Side-chain changes in a minibinder against a DUF1376 domain-containing protein

Target, a DUF1376 domain-containing protein from Pseudomonadota, possibly a single domain of it: MNFYKHHLGDYDGATAHLTWLEDCAYRRILSVYYRREKPIHADEIYRITRAVSKPERAAVQAVLREFFYLNDSHWHQKRADEEIKAYQAQAATNKAIALKRYGHEP

Starting minibinder, 77 residues: GPVFTEEQKALLAKAMADVEADFEKLKGKVKSDEDLGRLIRYLLEKYKKKYPALTKDKDVLTEFIFQTMDYANDKMQ

In silico complex, binder last:
């Protein structure tokens, strides 16, 4: 699922208060979240963001506290979960329509 | 950031002392980023079970996860 198609306008409005490091961390987390179409396990968050320095890790933590919630050792975002669910439902519907159309047309 | 009570601070300190001791015993087995992730996951699950009070407050649990992540990544680099 393409993060930029779904977020660019709304992203800029919701994140105008973020520092440069926080903005970078948030974009990296969302990119992985939408690409995988699932929440992010807590044990990998520094690896996927490439957060190494103390300020970089603090930025990741600030973004997680503000924009995500923890459930079963995974970082979730309600908006992302709803959008991914809607995308997957639309993809399943489109596949079913295609199977009906082409499966009946010799 | 969140403000913790003295009881919550003591809980976090106690759990982290155990995490750090176990991490130091097991870190020699870490040979890749994937191994580090597995060790972190093991420690988080083990000490959530030993200290179930960590899970009563979302901010406390979040802080425990962040302190574990910071310790593990600092000690490996």
């Amino acid at each position: 699922m393409n993060f930029y198609k779904h977020h660019l306008g709304d992203y800029d409005g919701a994140t105008a208060h973020l520092t440069w490091l926080e903005d970078c961390a948030y974009r990296r987390i969302l990119s992985v979240y939408y690409r995988r179409e699932k929440p992010i396990h807590a044990d990998e968050i520094y690896r996927i963001t490439r957060a190494v320095s103390k300020p970089e890790r603090a930025a990741v933590q600030a973004v997680l506290r503000e924009f995500f919630y923890l459930n079963d050792s995974h970082w979730h975002q309600k908006r992302a979960d709803e959008e991914i669910k809607a995308y997957q439902a639309q993809a399943a519907t489109n596949k079913a329509i295609a199977l009906k159309r082409y499966g009946h047309e010799p | 950031g969140p403000v913790f009570t003295e009881e919550q601070k003591a809980l976090l300190a106690k759990a982290m002392a155990d995490v750090e001791a176990d991490f130091e015993k097991l870190k020699g087995k870490v040979k890749s980023d994937e191994d580090l992730g597995r060790l972190i996951r093991y420690l988080l699950e083990k000490y959530k079970k030993k200290y179930p009070a960590l899970t009563k407050d979302k901010d406390v649990l979040t802080e425990f996860i962040f302190q574990t992540m910071d310790y593990a990544n600092d000690k490996m680099q």

The site is a mostly helical surface where target A42, Y46, L64, L70 and W75 offer nonpolar contact among the charged D43, R57 and R65. The binder lays its fourth helix across it, while its second helix meets target loop residues H41, D43 and S73. All structures and binding outcomes here are predicted, and none is measured. Each variant is made from the current lead, the best design so far, and compared with it.

The first variant is I65F, in the fourth helix, where the isoleucine rests against target L70. When it is introduced into the starting design, predicted binding improves, and the variant becomes the current lead. The phenylalanine keeps that contact and also reaches target A42 and S73, so it probably covers surface that isoleucine leaves open.

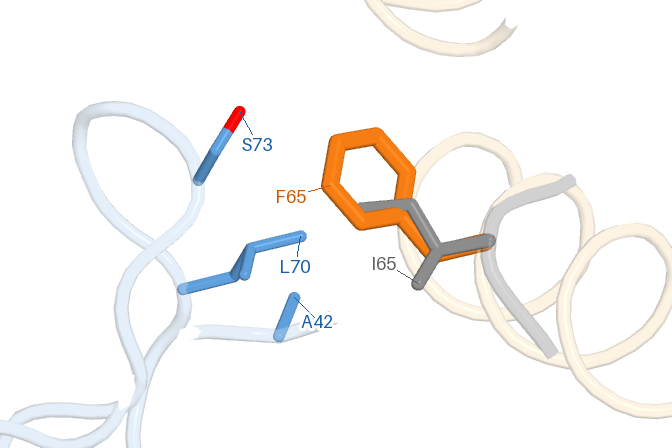
I65F beside target A42, L70 and S73, with the old side chain gray, the new one orange and target residues blue. These views use one predicted model apiece and draw its polar contacts as dashes; the description keeps to bonds found in a majority of the models.

D33E+F65S changes that phenylalanine along with a second-helix aspartate that grazes target R47. With this pair, modelled binding comes out weaker than for the current lead. E33 forms a salt bridge with target R47, but S65 hardly reaches target A42 and L70. The lost nonpolar packing likely outweighs the new charge pair.

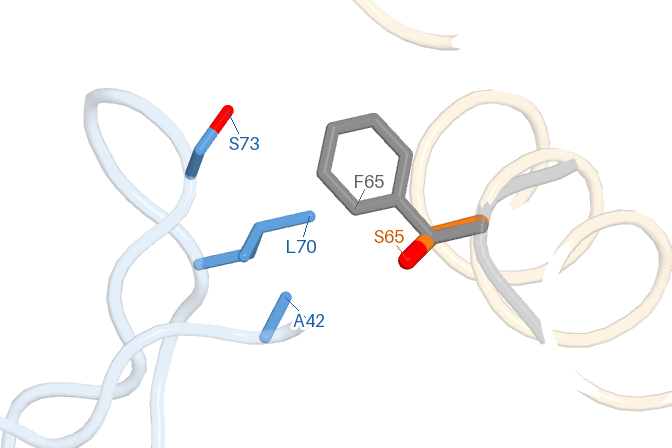
F65S with target A42, L70 and S73.

F66G+D74E alters two fourth-helix residues: F66 sits among target Q61, L64, R65 and W75, and D74 pairs with target R57. There is reason to expect much weaker binding. The binder can no longer be placed reliably on the target. Trading a large ring for glycine, which also destabilizes helices, is a plausible cause, though D74E may contribute.

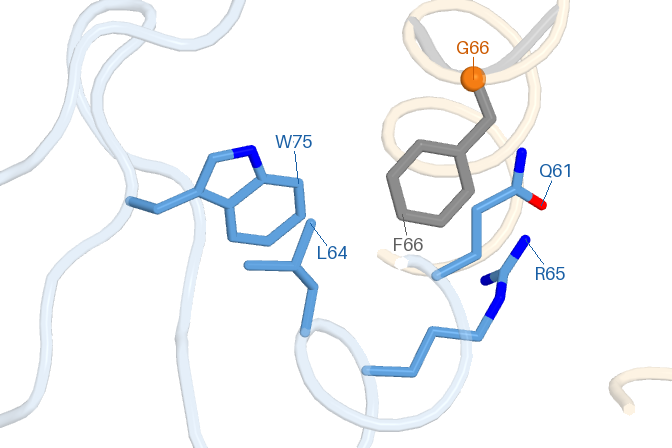
F66G laid onto the earlier design's pose, with target Q61, L64, R65 and W75.

M69S shortens a fourth-helix methionine lying against target A42, D43 and Y46. In the prediction it appears detrimental to binding. Serine touches only target Y46, which suggests that the methionine's longer reach supplies useful packing.

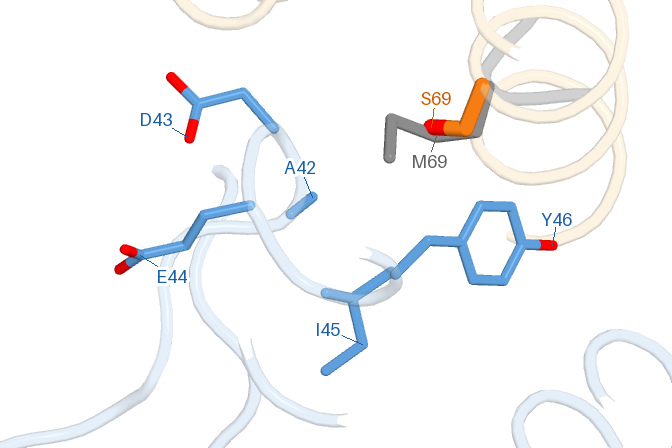
M69S with target A42, D43, E44, I45 and Y46.

P2D+D59G replaces a loop proline that leans on target R65 and a fourth-helix aspartate that just brushes it. Taken as a pair, the changes appear to disfavor predicted binding. Neither new residue keeps a lasting contact with the target. The cost could come from the missing proline contact, a looser helix, or both.

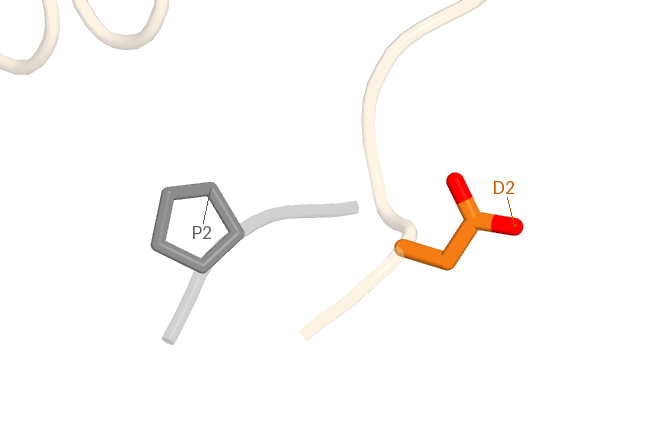
P2D with the old binder laid onto the new pose and no target residue near enough to draw.

M69W+D70E enlarges both the methionine beside target A42, D43 and Y46 and the aspartate that hydrogen-bonds to target Y46 and Q61. Against the target, this is predicted to make for a far worse binder. No dependable bound arrangement emerges. The larger side chains may crowd the area around target Y46, but their effects cannot be separated.

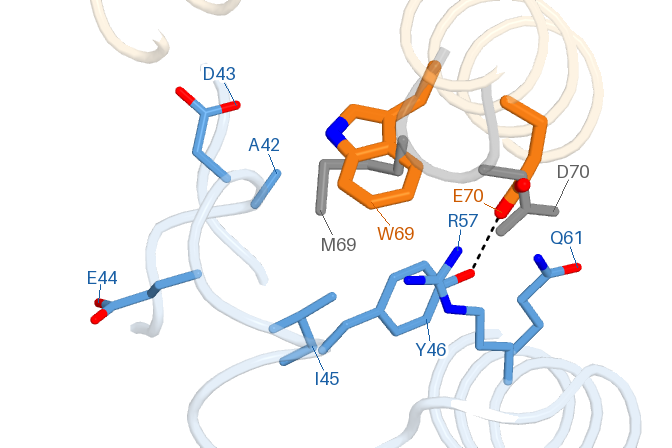
M69W+D70E with target residues including A42, D43, Y46, R57 and Q61.

R41Q removes a second-helix arginine that hydrogen-bonds to target H41 and forms a salt bridge with target D43. When it is introduced into the current lead, computed binding weakens. Glutamine bonds to target S73 instead. Elsewhere, binder D59 gains a salt bridge with target R65, while binder E45 and F65 lose target S73 and binder L61 loses target L70. Giving up the arginine's own interactions is the likeliest cost.

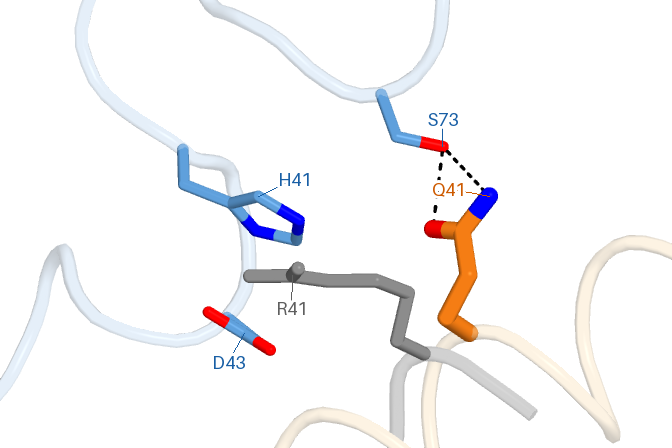
R41Q with target H41, D43 and S73.

F66S+D70T replaces the ring among target Q61, L64, R65 and W75, together with the aspartate bonded to target Y46 and Q61. With these changes, predicted binding comes out far weaker than for the current lead. The binder's position is too uncertain to assign contacts. Presumably the small hydroxyl side chains cannot stand in for the ring, the carboxylate, or both.

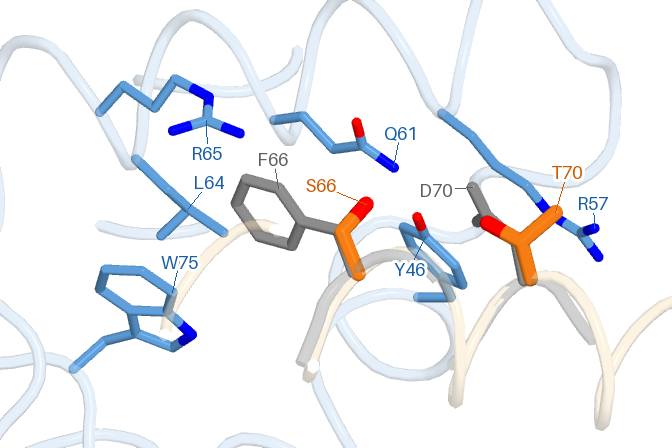
F66S+D70T laid onto the earlier design's pose, with target Y46, R57, Q61, L64, R65 and W75.

F65L puts leucine in place of the ring that touches target A42, L70 and S73. There is reason to expect binding that is neither stronger nor weaker, so F65 stays. Leucine meets target A42, L70 and W75, suggesting that a nonpolar side chain reaching target A42 need not be aromatic. Binder D59, E45 and L61 shift their contacts as they do with R41Q, so those shifts alone probably do not explain that earlier result.

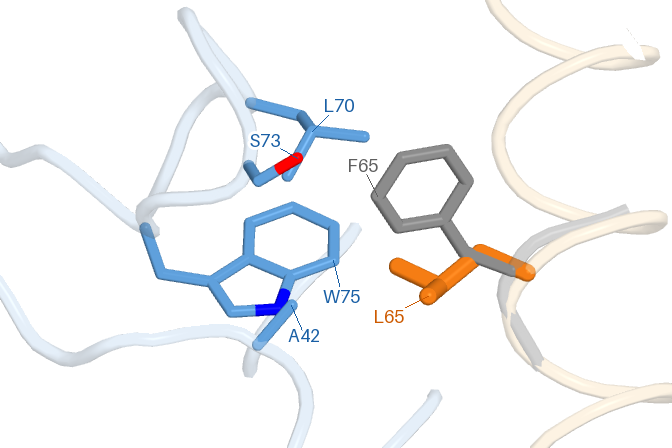
F65L with target A42, L70, S73 and W75.

L61Y+T62D changes neighbors early in the fourth helix, where L61 touches target L70 and T62 touches target R65 and W75. The pair appears highly detrimental to modelled binding. No convincing complex forms. Tyrosine may be too bulky, or a charged aspartate may be costly to bury beside target W75.

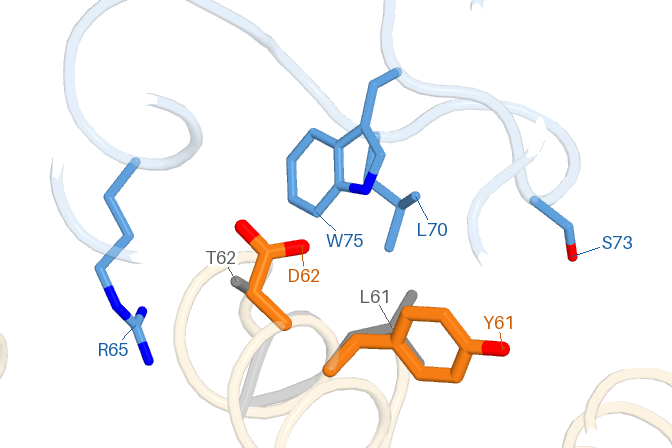
L61Y+T62D laid onto the earlier design's pose, with target R65, L70, S73 and W75.

T62L+F66Q alters two residues that both contact target R65 and W75, with F66 also meeting target Q61 and L64. Taken together, they appear to disfavor predicted binding strongly. The binder finds no well-defined placement. A polar amide in place of the ring could account for this, so little can be concluded about leucine at position 62.

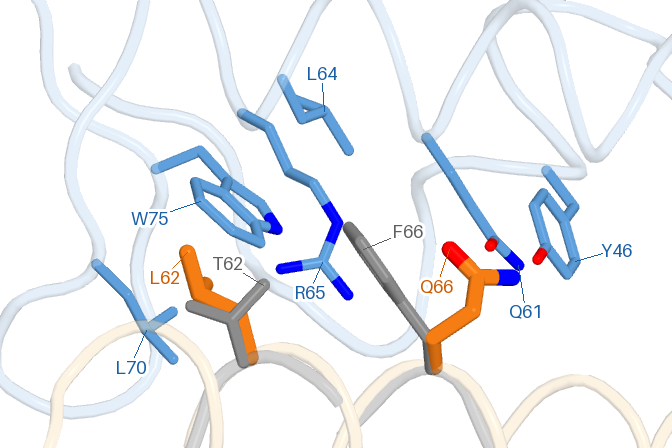
T62L+F66Q laid onto the earlier design's pose, with target residues including Q61, L64, R65 and W75.

R41Q+E45D changes the arginine that engages target H41 and D43, and shortens a second-helix glutamate that hydrogen-bonds to target S73. Against the target, this is expected to make for a worse binder. Q41 again bonds to target S73, D45 holds no stable contact, and the surrounding shifts match those of R41Q alone. Losing the arginine may be explanation enough.

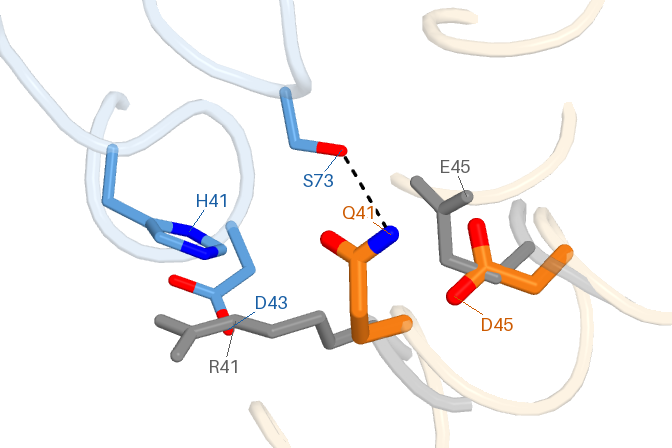
R41Q+E45D with target H41, D43 and S73.

T55S+N73H changes a third-helix threonine with no regular target contact and a fourth-helix asparagine lying against target Y46. When the pair is introduced, predicted binding improves, and both changes join I65F in the current lead. S55 stays off the interface, while H73 touches target Y46 and R57. The flat histidine ring is the more plausible source of the gain, but neither change is tested alone.

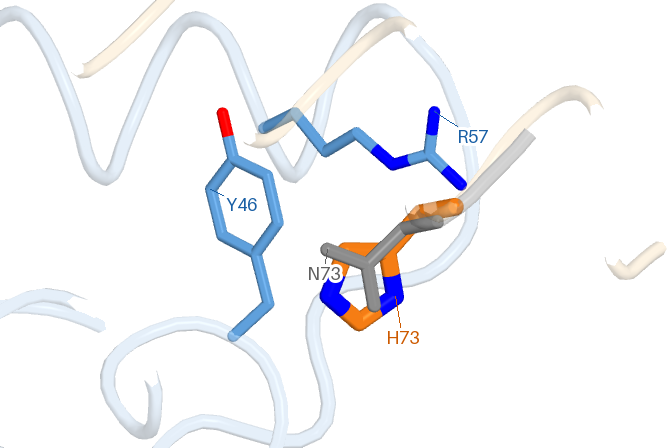
N73H with target Y46 and R57.

F65I+M69V replaces the ring on target A42, L70 and S73 and the methionine on target A42, D43 and Y46. With this pair, computed binding comes out much weaker than for the current lead. I65 retains only target L70, and V69 only target Y46. These beta-branched side chains seem too short to cover target A42, which both old residues reach.

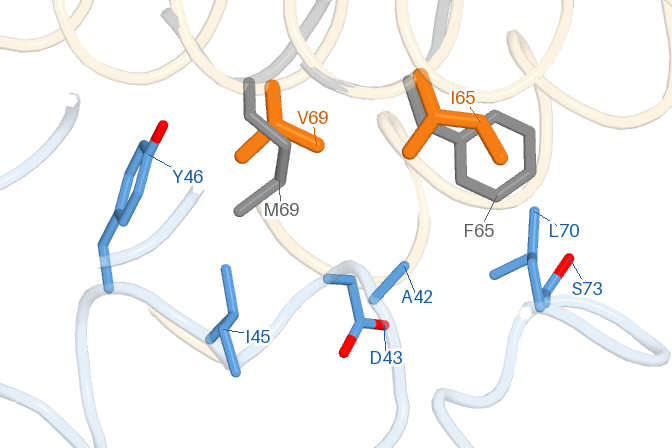
F65I+M69V with target A42, D43, I45, Y46, L70 and S73.

R41Y puts an aromatic ring where arginine bonds to target H41 and pairs with target D43. There is reason to expect weaker binding. Tyrosine lies against target D43 but makes neither the hydrogen bond nor the salt bridge. Together with R41Q, this suggests that the position favors a long, positively charged side chain.

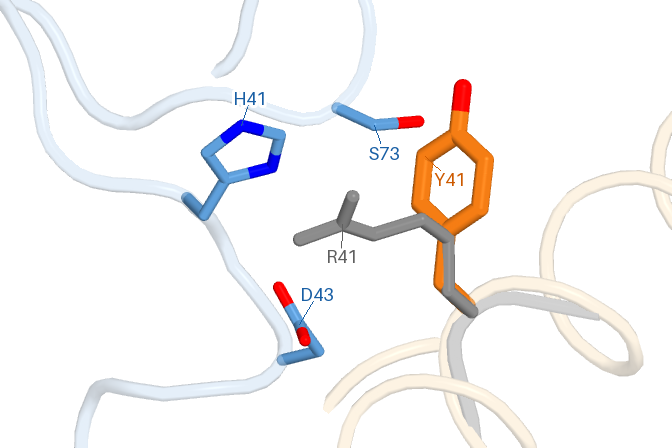
R41Y with target H41, D43 and S73.

T62I+M69S changes the threonine against target R65 and W75 and the methionine against target A42, D43 and Y46. The pair appears beneficial to predicted binding, and both changes enter the current lead. I62 keeps the threonine's contacts and adds target L70, binder F66 now also reaches target I45, and S69 touches only target Y46. Since M69S alone is unfavorable in an earlier lead, the gain probably comes from isoleucine, which is branched like threonine but wholly nonpolar.

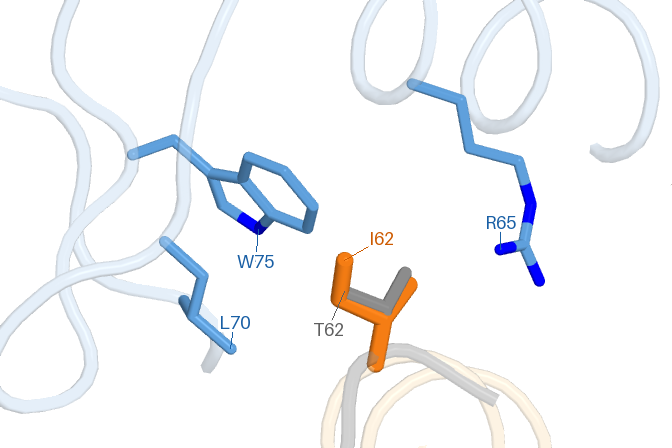
T62I with target R65, L70 and W75.

F66Y adds a hydroxyl to the ring now surrounded by target I45, Q61, L64, R65 and W75. Taken on its own, it appears to disfavor modelled binding severely. The resulting complex is too uncertain to read. The largely nonpolar pocket may have neither room nor a hydrogen-bond partner for the hydroxyl.

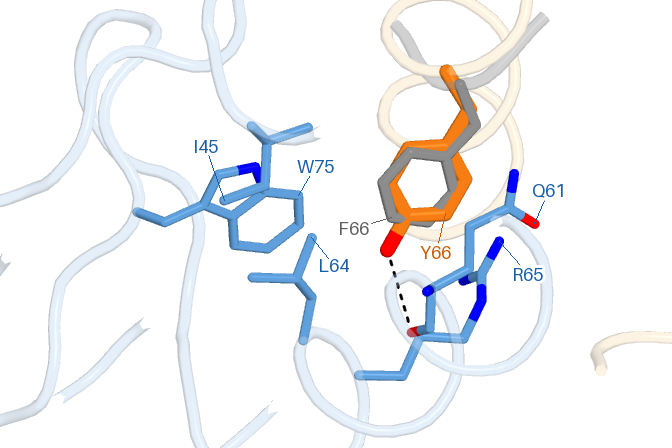
F66Y with target I45, Q61, L64, R65 and W75.

F66H swaps the same phenylalanine, with the same target neighbors, for a smaller, more polar ring. Against the target, it makes for a far worse binder in the prediction. Again there is no trustworthy placement. Aromatic character alone seems insufficient, and the pocket probably depends on phenylalanine's shape and lack of polarity.

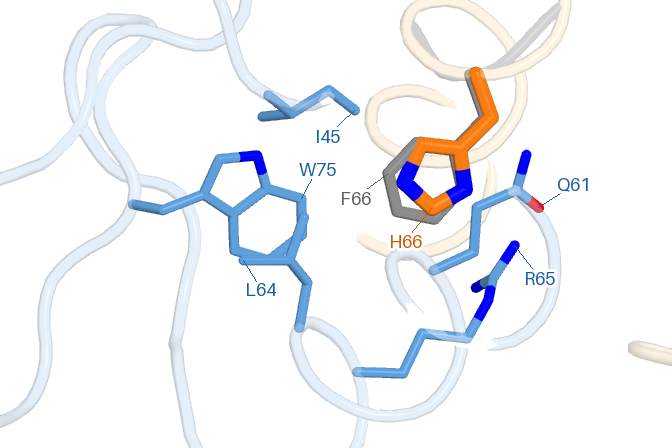
F66H laid onto the earlier design's pose, with target I45, Q61, L64, R65 and W75.

The best design overall carries T55S+T62I+I65F+M69S+N73H. It is predicted to bind far better than the starting design, and its interface is modelled with confidence.

Final sequence: GPVFTEEQKALLAKAMADVEADFEKLKGKVKSDEDLGRLIRYLLEKYKKKYPALSKDKDVLIEFFFQTSDYAHDKMQ

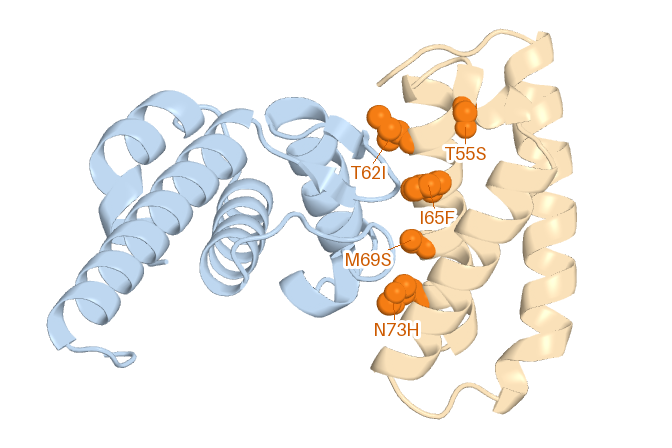
The whole final complex, with the target pale blue, the binder pale orange and side chains that differ from the start as orange spheres.

The predictions favor a nonpolar core on the binder's fourth helix: phenylalanine at 66 among target I45, L64 and W75, isoleucine at 62 against target R65, L70 and W75, and phenylalanine or leucine at 65 spanning target A42 and L70. Around that core they favor arginine at 41 for target H41 and D43, and possibly histidine at 73 beside target Y46, although its contact with target R57 is absent from the final complex. Binder D70 and D74 keep their polar contacts with target Y46, Q61 and R57, but neither is tested alone. Serine at 69 is carried along with T62I, yet methionine fares better in the only direct comparison.

The predictions argue most strongly against small or polar replacements for binder F66, even tyrosine. They also disfavor neutral residues at 41 and side chains at 65 that fall short of target A42. Added bulk at 69 and 70, and tyrosine at 61 with aspartate at 62, are disfavored as pairs.